A minibinder against a Pseudonocardiaceae GNAT superfamily N-acetyltransferase

Target sequence: MSTVTVRRATAASADVVADMWVRAAAALARAGLDQWQYPVKLHNIHAAIAAGTCWLASDSFGAIVGTITLDQDADPEMWPPEDRPADAFYLHRMITEPAAKGVELGSALIDWSARRAVEAGRKWIRLDAWRSNPGLWKYYADRGFELVRVVPHPSGSGACFQRDATIQLGHGPTVRTAA

Starting binder, 94 residues: RRYGRVLKSYEFDLDDDDDEGYRETLYLFFYKNDGLYEVFVVYYVENLETGKGDILVFDLIVSKDEFESAEELAKKAYERFKDEIEEFRERLFE

A model of the two together, with the target as the first chain:
């Protein structure tokens, strides 16, 4: 997998995004993690699609290999005013298919998100990792993210990470944005 | 509390031949602090009956002389905070 194309999901793709989320939640359960152990929230997927913030990643054969949501909305319980929440783009629901994990698609999608943040004049890319999934904290820490704080968030998330948007690790496939 | 950039991170499954219905993992996140390490220690435990997991966090400040490996430091940290870990784990099984 040498090149991946990302494009905005459409309403016709909502079931694909939901299915990826459901399979990722099942994999988390098999790993003994409590993350995403609730029914898929279709209205949130549709809202992200309608807002143009939900993206699909496909390989050169057109097979869907991942999804990521990238938006500008900061949760004030995680990102208070002193963090300057408007200075960042926020990553949500980054999911890669199992075959794509061996080629570091996740790292490449993070780099892609960082490039979009720079193009929009944002200093940071930010995310919140599930509070009881410290393996995910290690995943982001190993990819140049700073751990800002850990908060007791009612959603179950709360490990707040940020990375300077100018950082490009350069791992994984080349990611292109489709028109 | 801000923690900063992680220099190195480690994950240790706490292998226990007497698994009493839970699984434990210890994470170490190392930060540089002017010749000393600040280490953010994360204890994770999962109740295997319910699938519920939770974390307990501690801070350490150590020098290179106080341990020979990250694994040794993890064992020392577990022992140092053992009473808190056991109390925390008991609450997970309520």
């Amino acid at each position: 997998m040498s090149t991946v194309t990302v494009r905005r999901a459409t309403a016709a793709s909502a079931d694909v995004v939901a299915d990826m989320w459901v399979r990722a939640a099942a994999a988390l359960a098999r790993a003994g993690l409590d993350q995403w152990q609730y029914p898929v929230k279709l209205h949130n997927i549709h809202a992200a699609i309608a807002a143009g913030t939900c993206w699909l990643a496909s390989d050169s054969f057109g097979a869907i290999v991942g999804t990521i949501t990238l938006d500008q909305d900061a949760d004030p319980e995680m990102w208070p005013p002193e963090d300057r929440p408007a200075d960042a783009f926020y990553l949500h629901r980054m999911i890669t298919e199992p075959a794509a994990k061996g080629v570091e698609l996740g790292s490449a999608l993070i780099d892609w998100s960082a490039r979009r943040a720079v193009e929009a004049g944002r200093k940071w890319i930010r995310l919140d990792a599930w509070r009881s999934n410290p393996g995910l904290w290690k995943y982001y820490a190993d990819r140049g993210f700073e751990l800002v704080r850990v908060v007791p968030h009612p959603s179950g998330s709360g490990a707040c990470f940020q990375r300077d948007a100018t950082i490009q690790l350069g791992h994984g496939p080349t990611v292109r944005t489709a028109a | 509390r801000r923690y900063g950039r992680v220099l190195k991170s480690y994950e240790f499954d706490l292998d226990d031949d007497d698994d009493e219905g839970y699984r434990e993992t210890l994470y170490l996140f190392f930060y540089k602090n002017d010749g000393l390490y600040e280490v953010f220690v994360v204890y994770y435990v999962e109740n295997l009956e319910t699938g519920k997991g939770d974390i307990l966090v501690f801070d350490l400040i150590v020098s290179k002389d106080e341990f020979e490996s990250a694994e040794e430091l993890a064992k020392k940290a577990y022992e140092r905070f053992k009473d808190e870990i056991e109390e925390f784990r008991e609450r997970l099984f309520e």

The site on the acetyltransferase comprised a helical patch (Pro134, Gly135, Trp137, Lys138, Ala141), a strand (Glu146 to Val150) and loops carrying Gly32 to Asp34, Arg131 and Ser132. The binder met it with an N-terminal loop and four strands. All structures and binding effects described here were computed, not measured. Each design was compared with the baseline, the best design up to that point.

With F40G and I55L, the binder was predicted to rank below the starting baseline. Its Phe40, on strand 3, had rested against the target's Trp137, Leu147 and Val150, and its Ile55, on strand 4, against Arg131, Pro134 and Trp137. The variant could not be placed reliably, but losing the ring and reshaping its neighbor plausibly weakened the hydrophobic cover over Trp137.

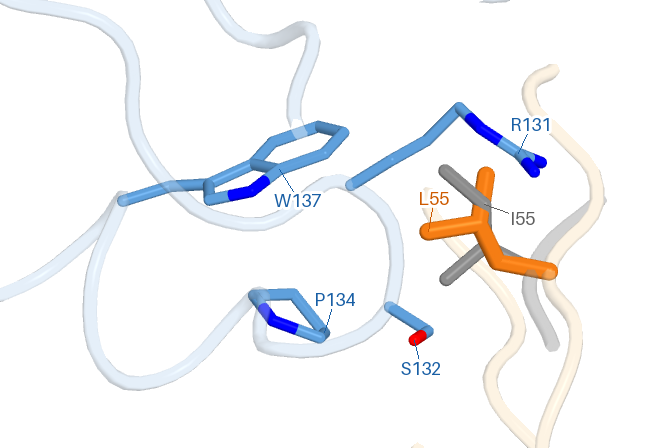
I55L laid onto the earlier pose near the target's Arg131, Pro134 and Trp137, with the old side chain gray, the new one orange and target residues blue. The close-ups each come from a single predicted structure, whose polar contacts are dashed; the description keeps to bonds found in a majority of the models.

For the R1K, S9N and Y27G variant, predicted affinity declined sharply, and its pose was uncertain. The binder's Ser9 had hydrogen-bonded to the target's Lys138 and Asp142, while Tyr27, on strand 2, had covered Pro134 and Gly135. Removing that ring is a reasonable suspect, though the mutations were not separated.

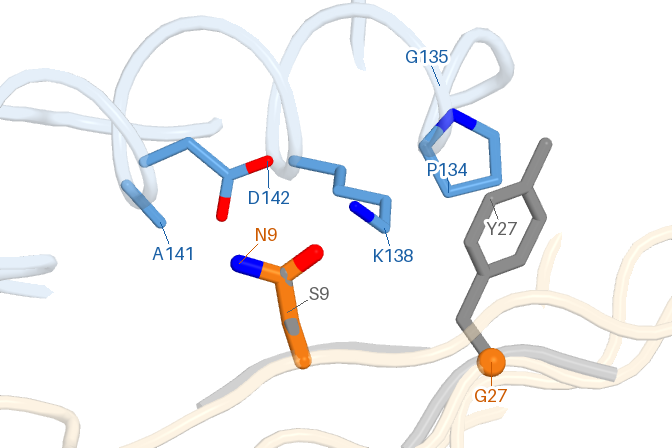
S9N and Y27G laid onto the earlier pose near the target's Pro134, Gly135, Lys138 and Asp142.

In the calculations, F29Y with E46N appeared to compromise binding, leaving no dependable pose. The binder's Phe29, on strand 2, had sat against the target's Trp137, Lys138 and Ala141, and Glu46 against Gly32. An added hydroxyl may have been awkward in the largely nonpolar surroundings of Phe29.

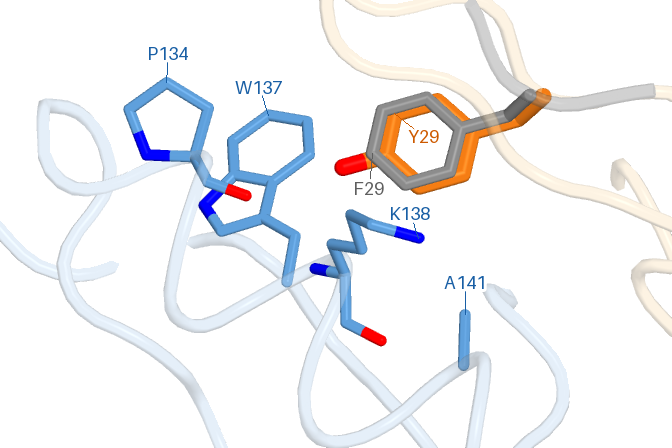
F29Y beside the target's Pro134, Trp137, Lys138 and Ala141.

The modelled affinity of the Y27W, Y44W and E46N variant was much higher than the baseline's. The binder's Trp27 gave up a hydrogen bond to the target's Gly135 but covered Pro134, Gly135 and now Lys138. On strand 3, Trp44 still lay against Leu33, Ser132 and Pro134, its hydrogen bond moving from the backbone of Gly32 to that of Ser132, while Asn46 took over at Gly32. Broader rings around Pro134 may have outweighed the contacts lost at binder Ser9 and Glu11. All three mutations were carried forward, with no way to apportion credit.

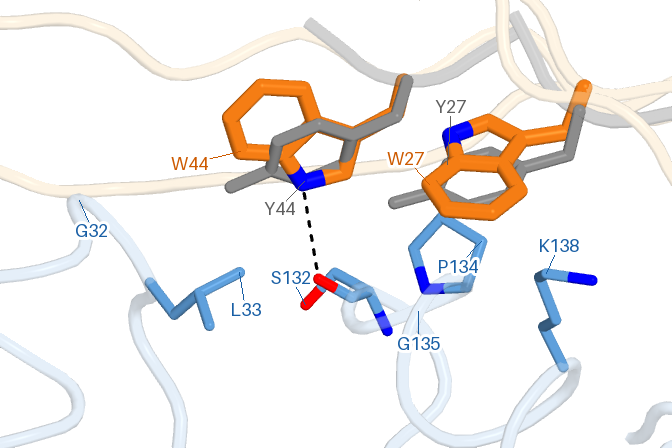
Y44W and Y27W with the target's Leu33, Ser132, Pro134, Gly135 and Lys138.

With G4R and I55Q, the binder likely ranked far below this baseline, and could not be positioned with confidence. Its Gly4 had paired backbone to backbone with the target's Leu147. Arginine may have crowded that pairing, and glutamine put a polar group where isoleucine had met Trp137.

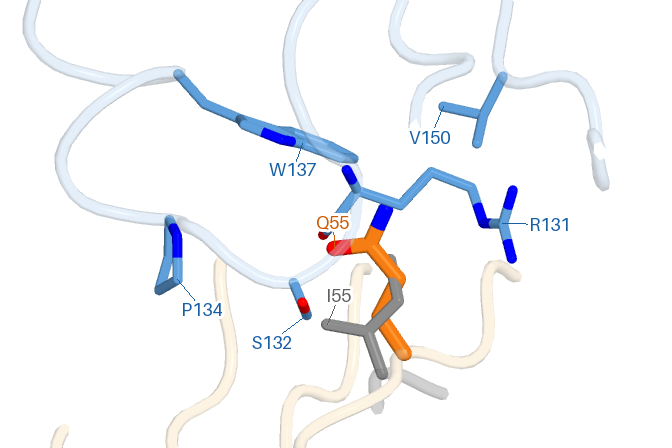
I55Q near the target's Arg131, Ser132 and Trp137.

For R1E alone, computed affinity fell steeply. Both arginine and glutamate only grazed the target's Val148 and Arg149, and binder Val42 lost contact with Pro134. These small differences did not explain the drop.

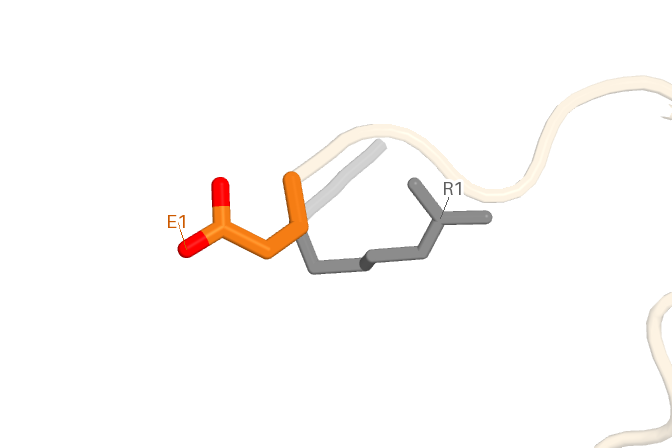
R1E, with no target residue close enough to draw.

Y3I with F29L appeared to compromise predicted binding severely, and the pose was unresolved. The binder's Tyr3 had bonded to the backbone of the target's Leu147 and leaned on Leu147 and Arg149; Phe29 had touched Trp137 and Lys138. Smaller aliphatic groups probably replaced these flat rings poorly.

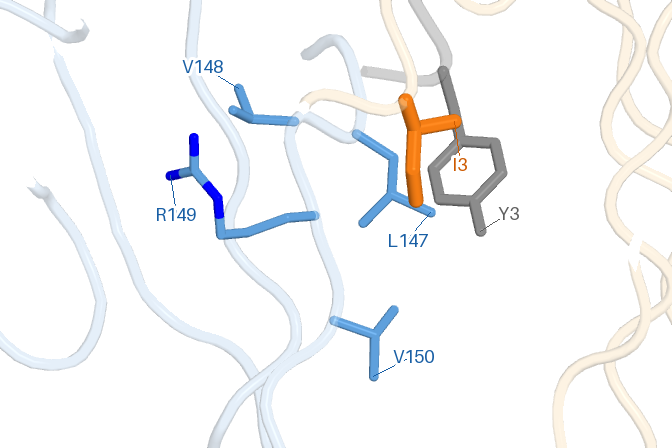
Y3I beside the target's Leu147 to Val150.

The R23E and F29M variant's expected affinity was much lower than the baseline's, again without a trustworthy pose. The binder's Arg23 had only brushed the target's Ala31, so suspicion falls more on exchanging the rigid ring beside Trp137 for flexible methionine, although the charge reversal cannot be excluded.

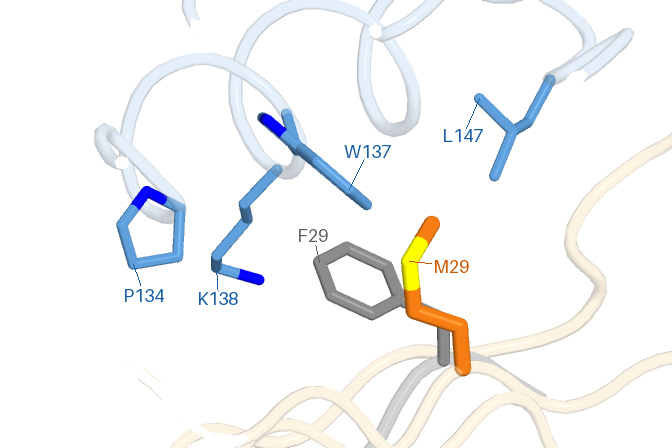
F29M near the target's Pro134, Trp137 and Lys138.

With V57E, the binder was predicted to rank above the baseline. Its Val57, on strand 4, had made no lasting contact, whereas glutamate just reached the target's Arg131 and Val150. Binder Asp54 regained a salt bridge to Arg131 and Arg2 bonded to the Val148 backbone, though Val42 left Pro134. Extra negative charge near Arg131 probably helped, and the mutation was kept.

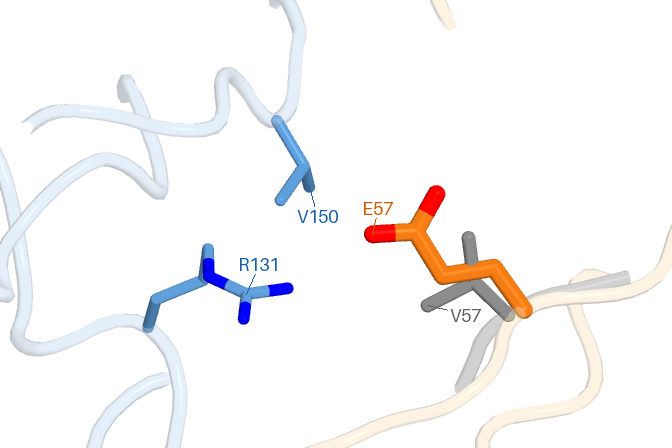
V57E with the target's Arg131 and Val150.

For the G51H and G53K variant, modelled affinity declined markedly. Position 51, on binder strand 4, stayed at the fringe of the target's Asp34. Gly53 had bonded to Asp34 through its backbone; lysine instead pressed against Leu33 and Asp34 and bonded to the Gly32 backbone. Binder Trp44 lost Leu33, and residues 2 and 3 lost their backbone bonds, suggesting that the added bulk shifted the binder.

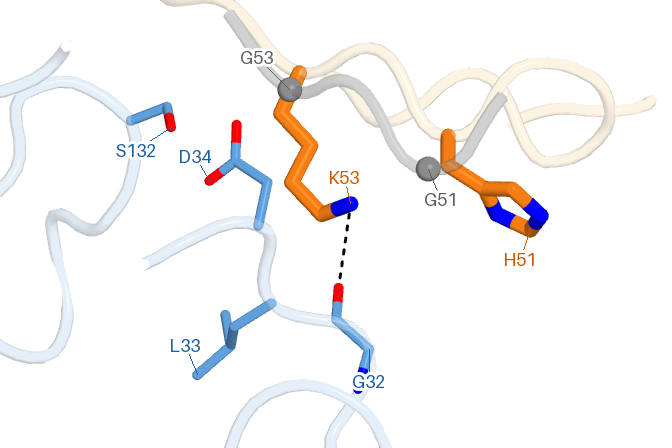
G53K and G51H beside the target's Gly32, Leu33 and Asp34.

S9T with F40L appeared to boost binding in the models, and both joined the baseline. On binder strand 1, Thr9 lay against the target's Lys138 rather than hydrogen-bonding to it. Leu40 only skimmed Trp137, Leu147 and Val150, which phenylalanine had touched firmly. Some N-terminal backbone bonds went too, so the contacts did not account for the gain.

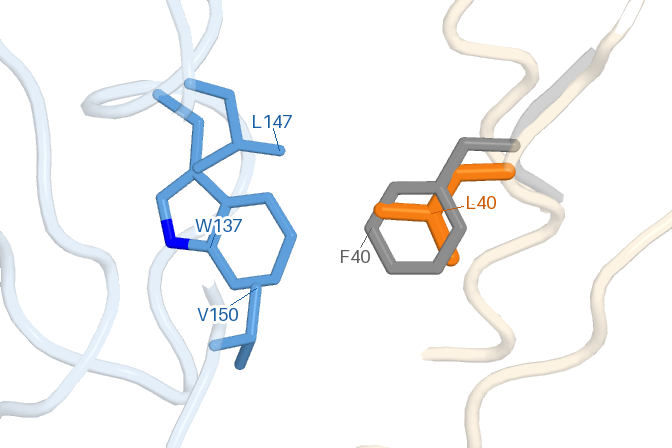
F40L near the target's Trp137, Leu147 and Val150.

The Y31A variant's predicted affinity was lower than that of the new baseline. Neither residue at this strand 2 position touched the target consistently, but binder Tyr3 switched its backbone bond from the target's Val148 to Leu147. Tyr31 may have supported the binder's own structure.

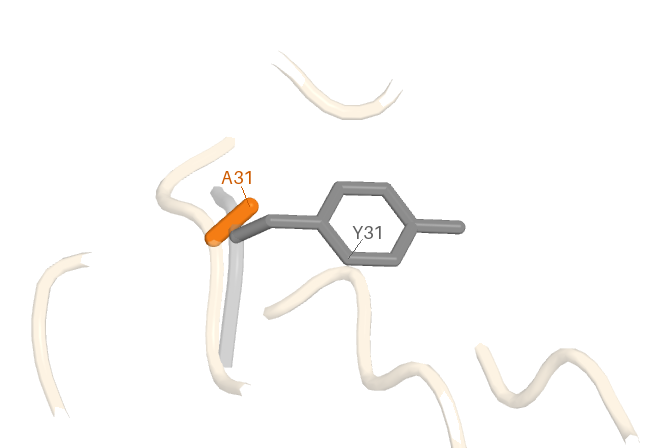
Y31A, with no target residue within drawing range.

With G4Y and K52Y, the binder likely ranked far below the baseline. Its Tyr4 kept the backbone bond to the target's Leu147 and added side-chain contact, while position 52 remained marginal to Asp34. However, binder Arg2 lost its Asp83 salt bridge and moved off Val148 and Arg149, as though the new ring had displaced the N-terminal loop.

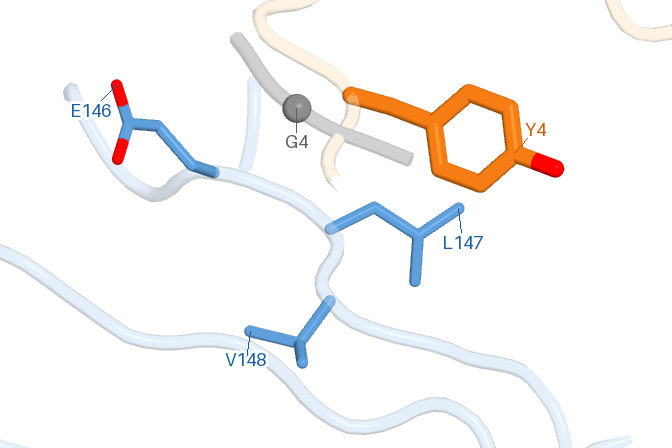
G4Y alongside the target's Glu146, Leu147 and Val148.

For G53A, computed affinity held roughly steady, and the baseline stayed unchanged. The binder traded its backbone hydrogen bond to the target's Asp34 for a small packing contact with the same residue, apparently an even exchange.

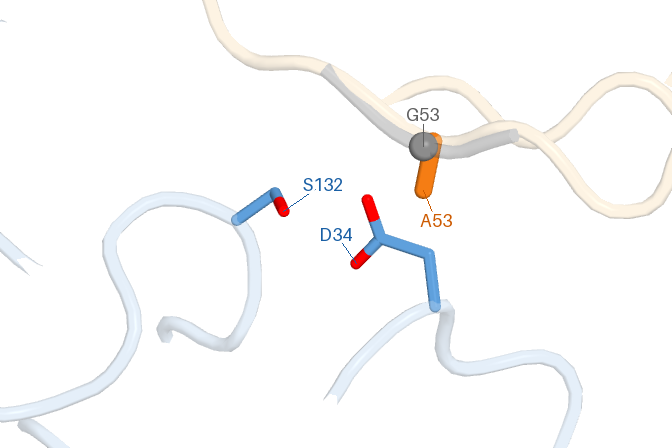
G53A near the target's Asp34 and Ser132.

G51A, G53Y and D54E together appeared to compromise predicted binding badly. The binder's Ala51 remained peripheral, Tyr53 lay against the target's Leu33 and Asp34 without glycine's hydrogen bond, and Glu54 lost aspartate's salt bridge to Arg131. Binder Trp44 also left Leu33 and Ser132. As with lysine, a large residue at 53 may have interfered with the tryptophan.

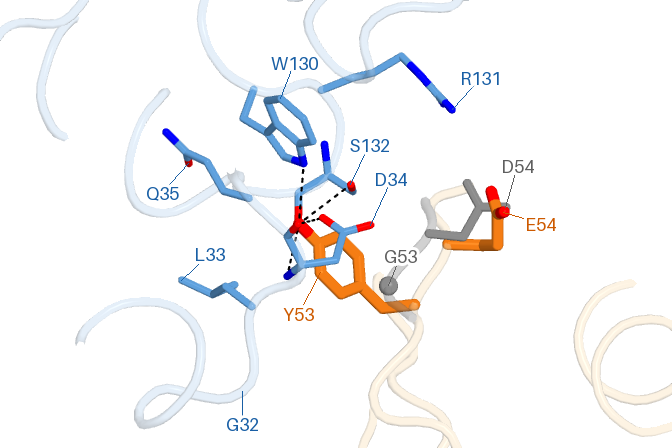
G53Y and D54E among the target's Leu33, Asp34, Arg131 and Ser132.

The F29V variant's modelled affinity was much lower than the baseline's. Phenylalanine had contacted the target's Pro134 and Trp137; valine made no persistent contact. Binder Thr9 lost Lys138 and Glu57 lost the salt bridge it had by then formed with Arg131, although Arg23 gained a bond to Gly32. This single mutation implicated position 29 directly, probably because valine was too short.

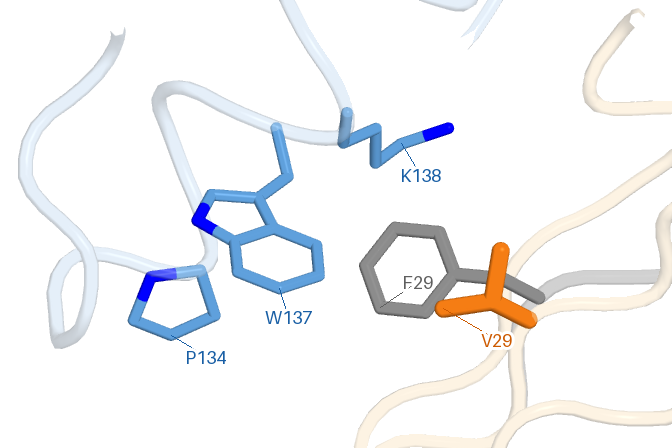
F29V facing the target's Pro134, Trp137 and Lys138.

With D15N and G53A, the binder was predicted to rank alongside the baseline, and neither mutation was kept. Its loop position 15 had no regular target contact either way, and Ala53 again rested on the target's Asp34. Binder Asn46 gained contact with Gly32 while Trp44 eased off Ser132.

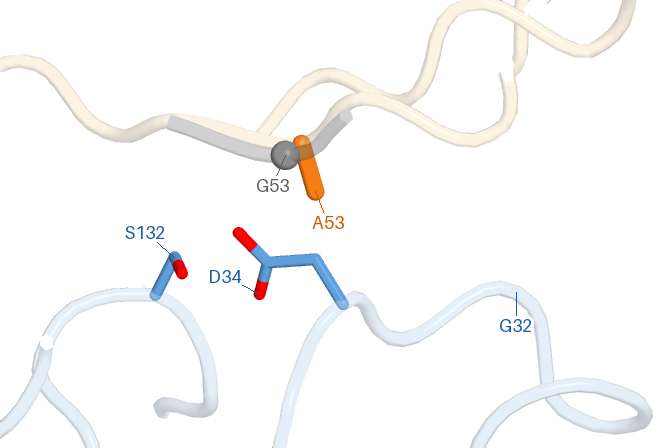
G53A with the target's Gly32, Asp34 and Ser132.

The best design overall carried S9T, Y27W, F40L, Y44W, E46N and V57E. It was predicted to bind far better than the start, with a confidently modelled interface.

Final sequence: RRYGRVLKTYEFDLDDDDDEGYRETLWLFFYKNDGLYEVLVVYWVNNLETGKGDILEFDLIVSKDEFESAEELAKKAYERFKDEIEEFRERLFE

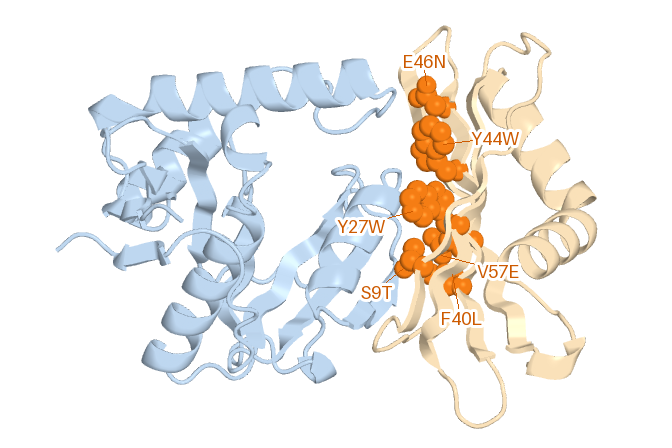
The final complex, with the target pale blue, the binder pale orange and the side chains that differ from the start as orange spheres.

For this target, the predictions favored broad nonpolar cover around Pro134 and Trp137: tryptophans at binder positions 27 and 44, phenylalanine at 29, and Val42 and Ile55 alongside. Every design replacing Phe29 or Ile55 fared worse, though only F29V was tested alone. Leucine sufficed at 40 when paired with Thr9 against the target's Lys138. Acidic side chains at binder 54 and 57 suited the target's Arg131, and the N-terminal Arg2, Tyr3 and Gly4 held Asp83 and the strand from Leu147 to Arg149.

The predictions favored keeping glycine at binder position 4 and glycine or alanine at 53, since designs with bulky residues there did poorly despite some added contacts. They also argued against glutamate at 1 and alanine at 31, even though those positions made little or no contact with the target.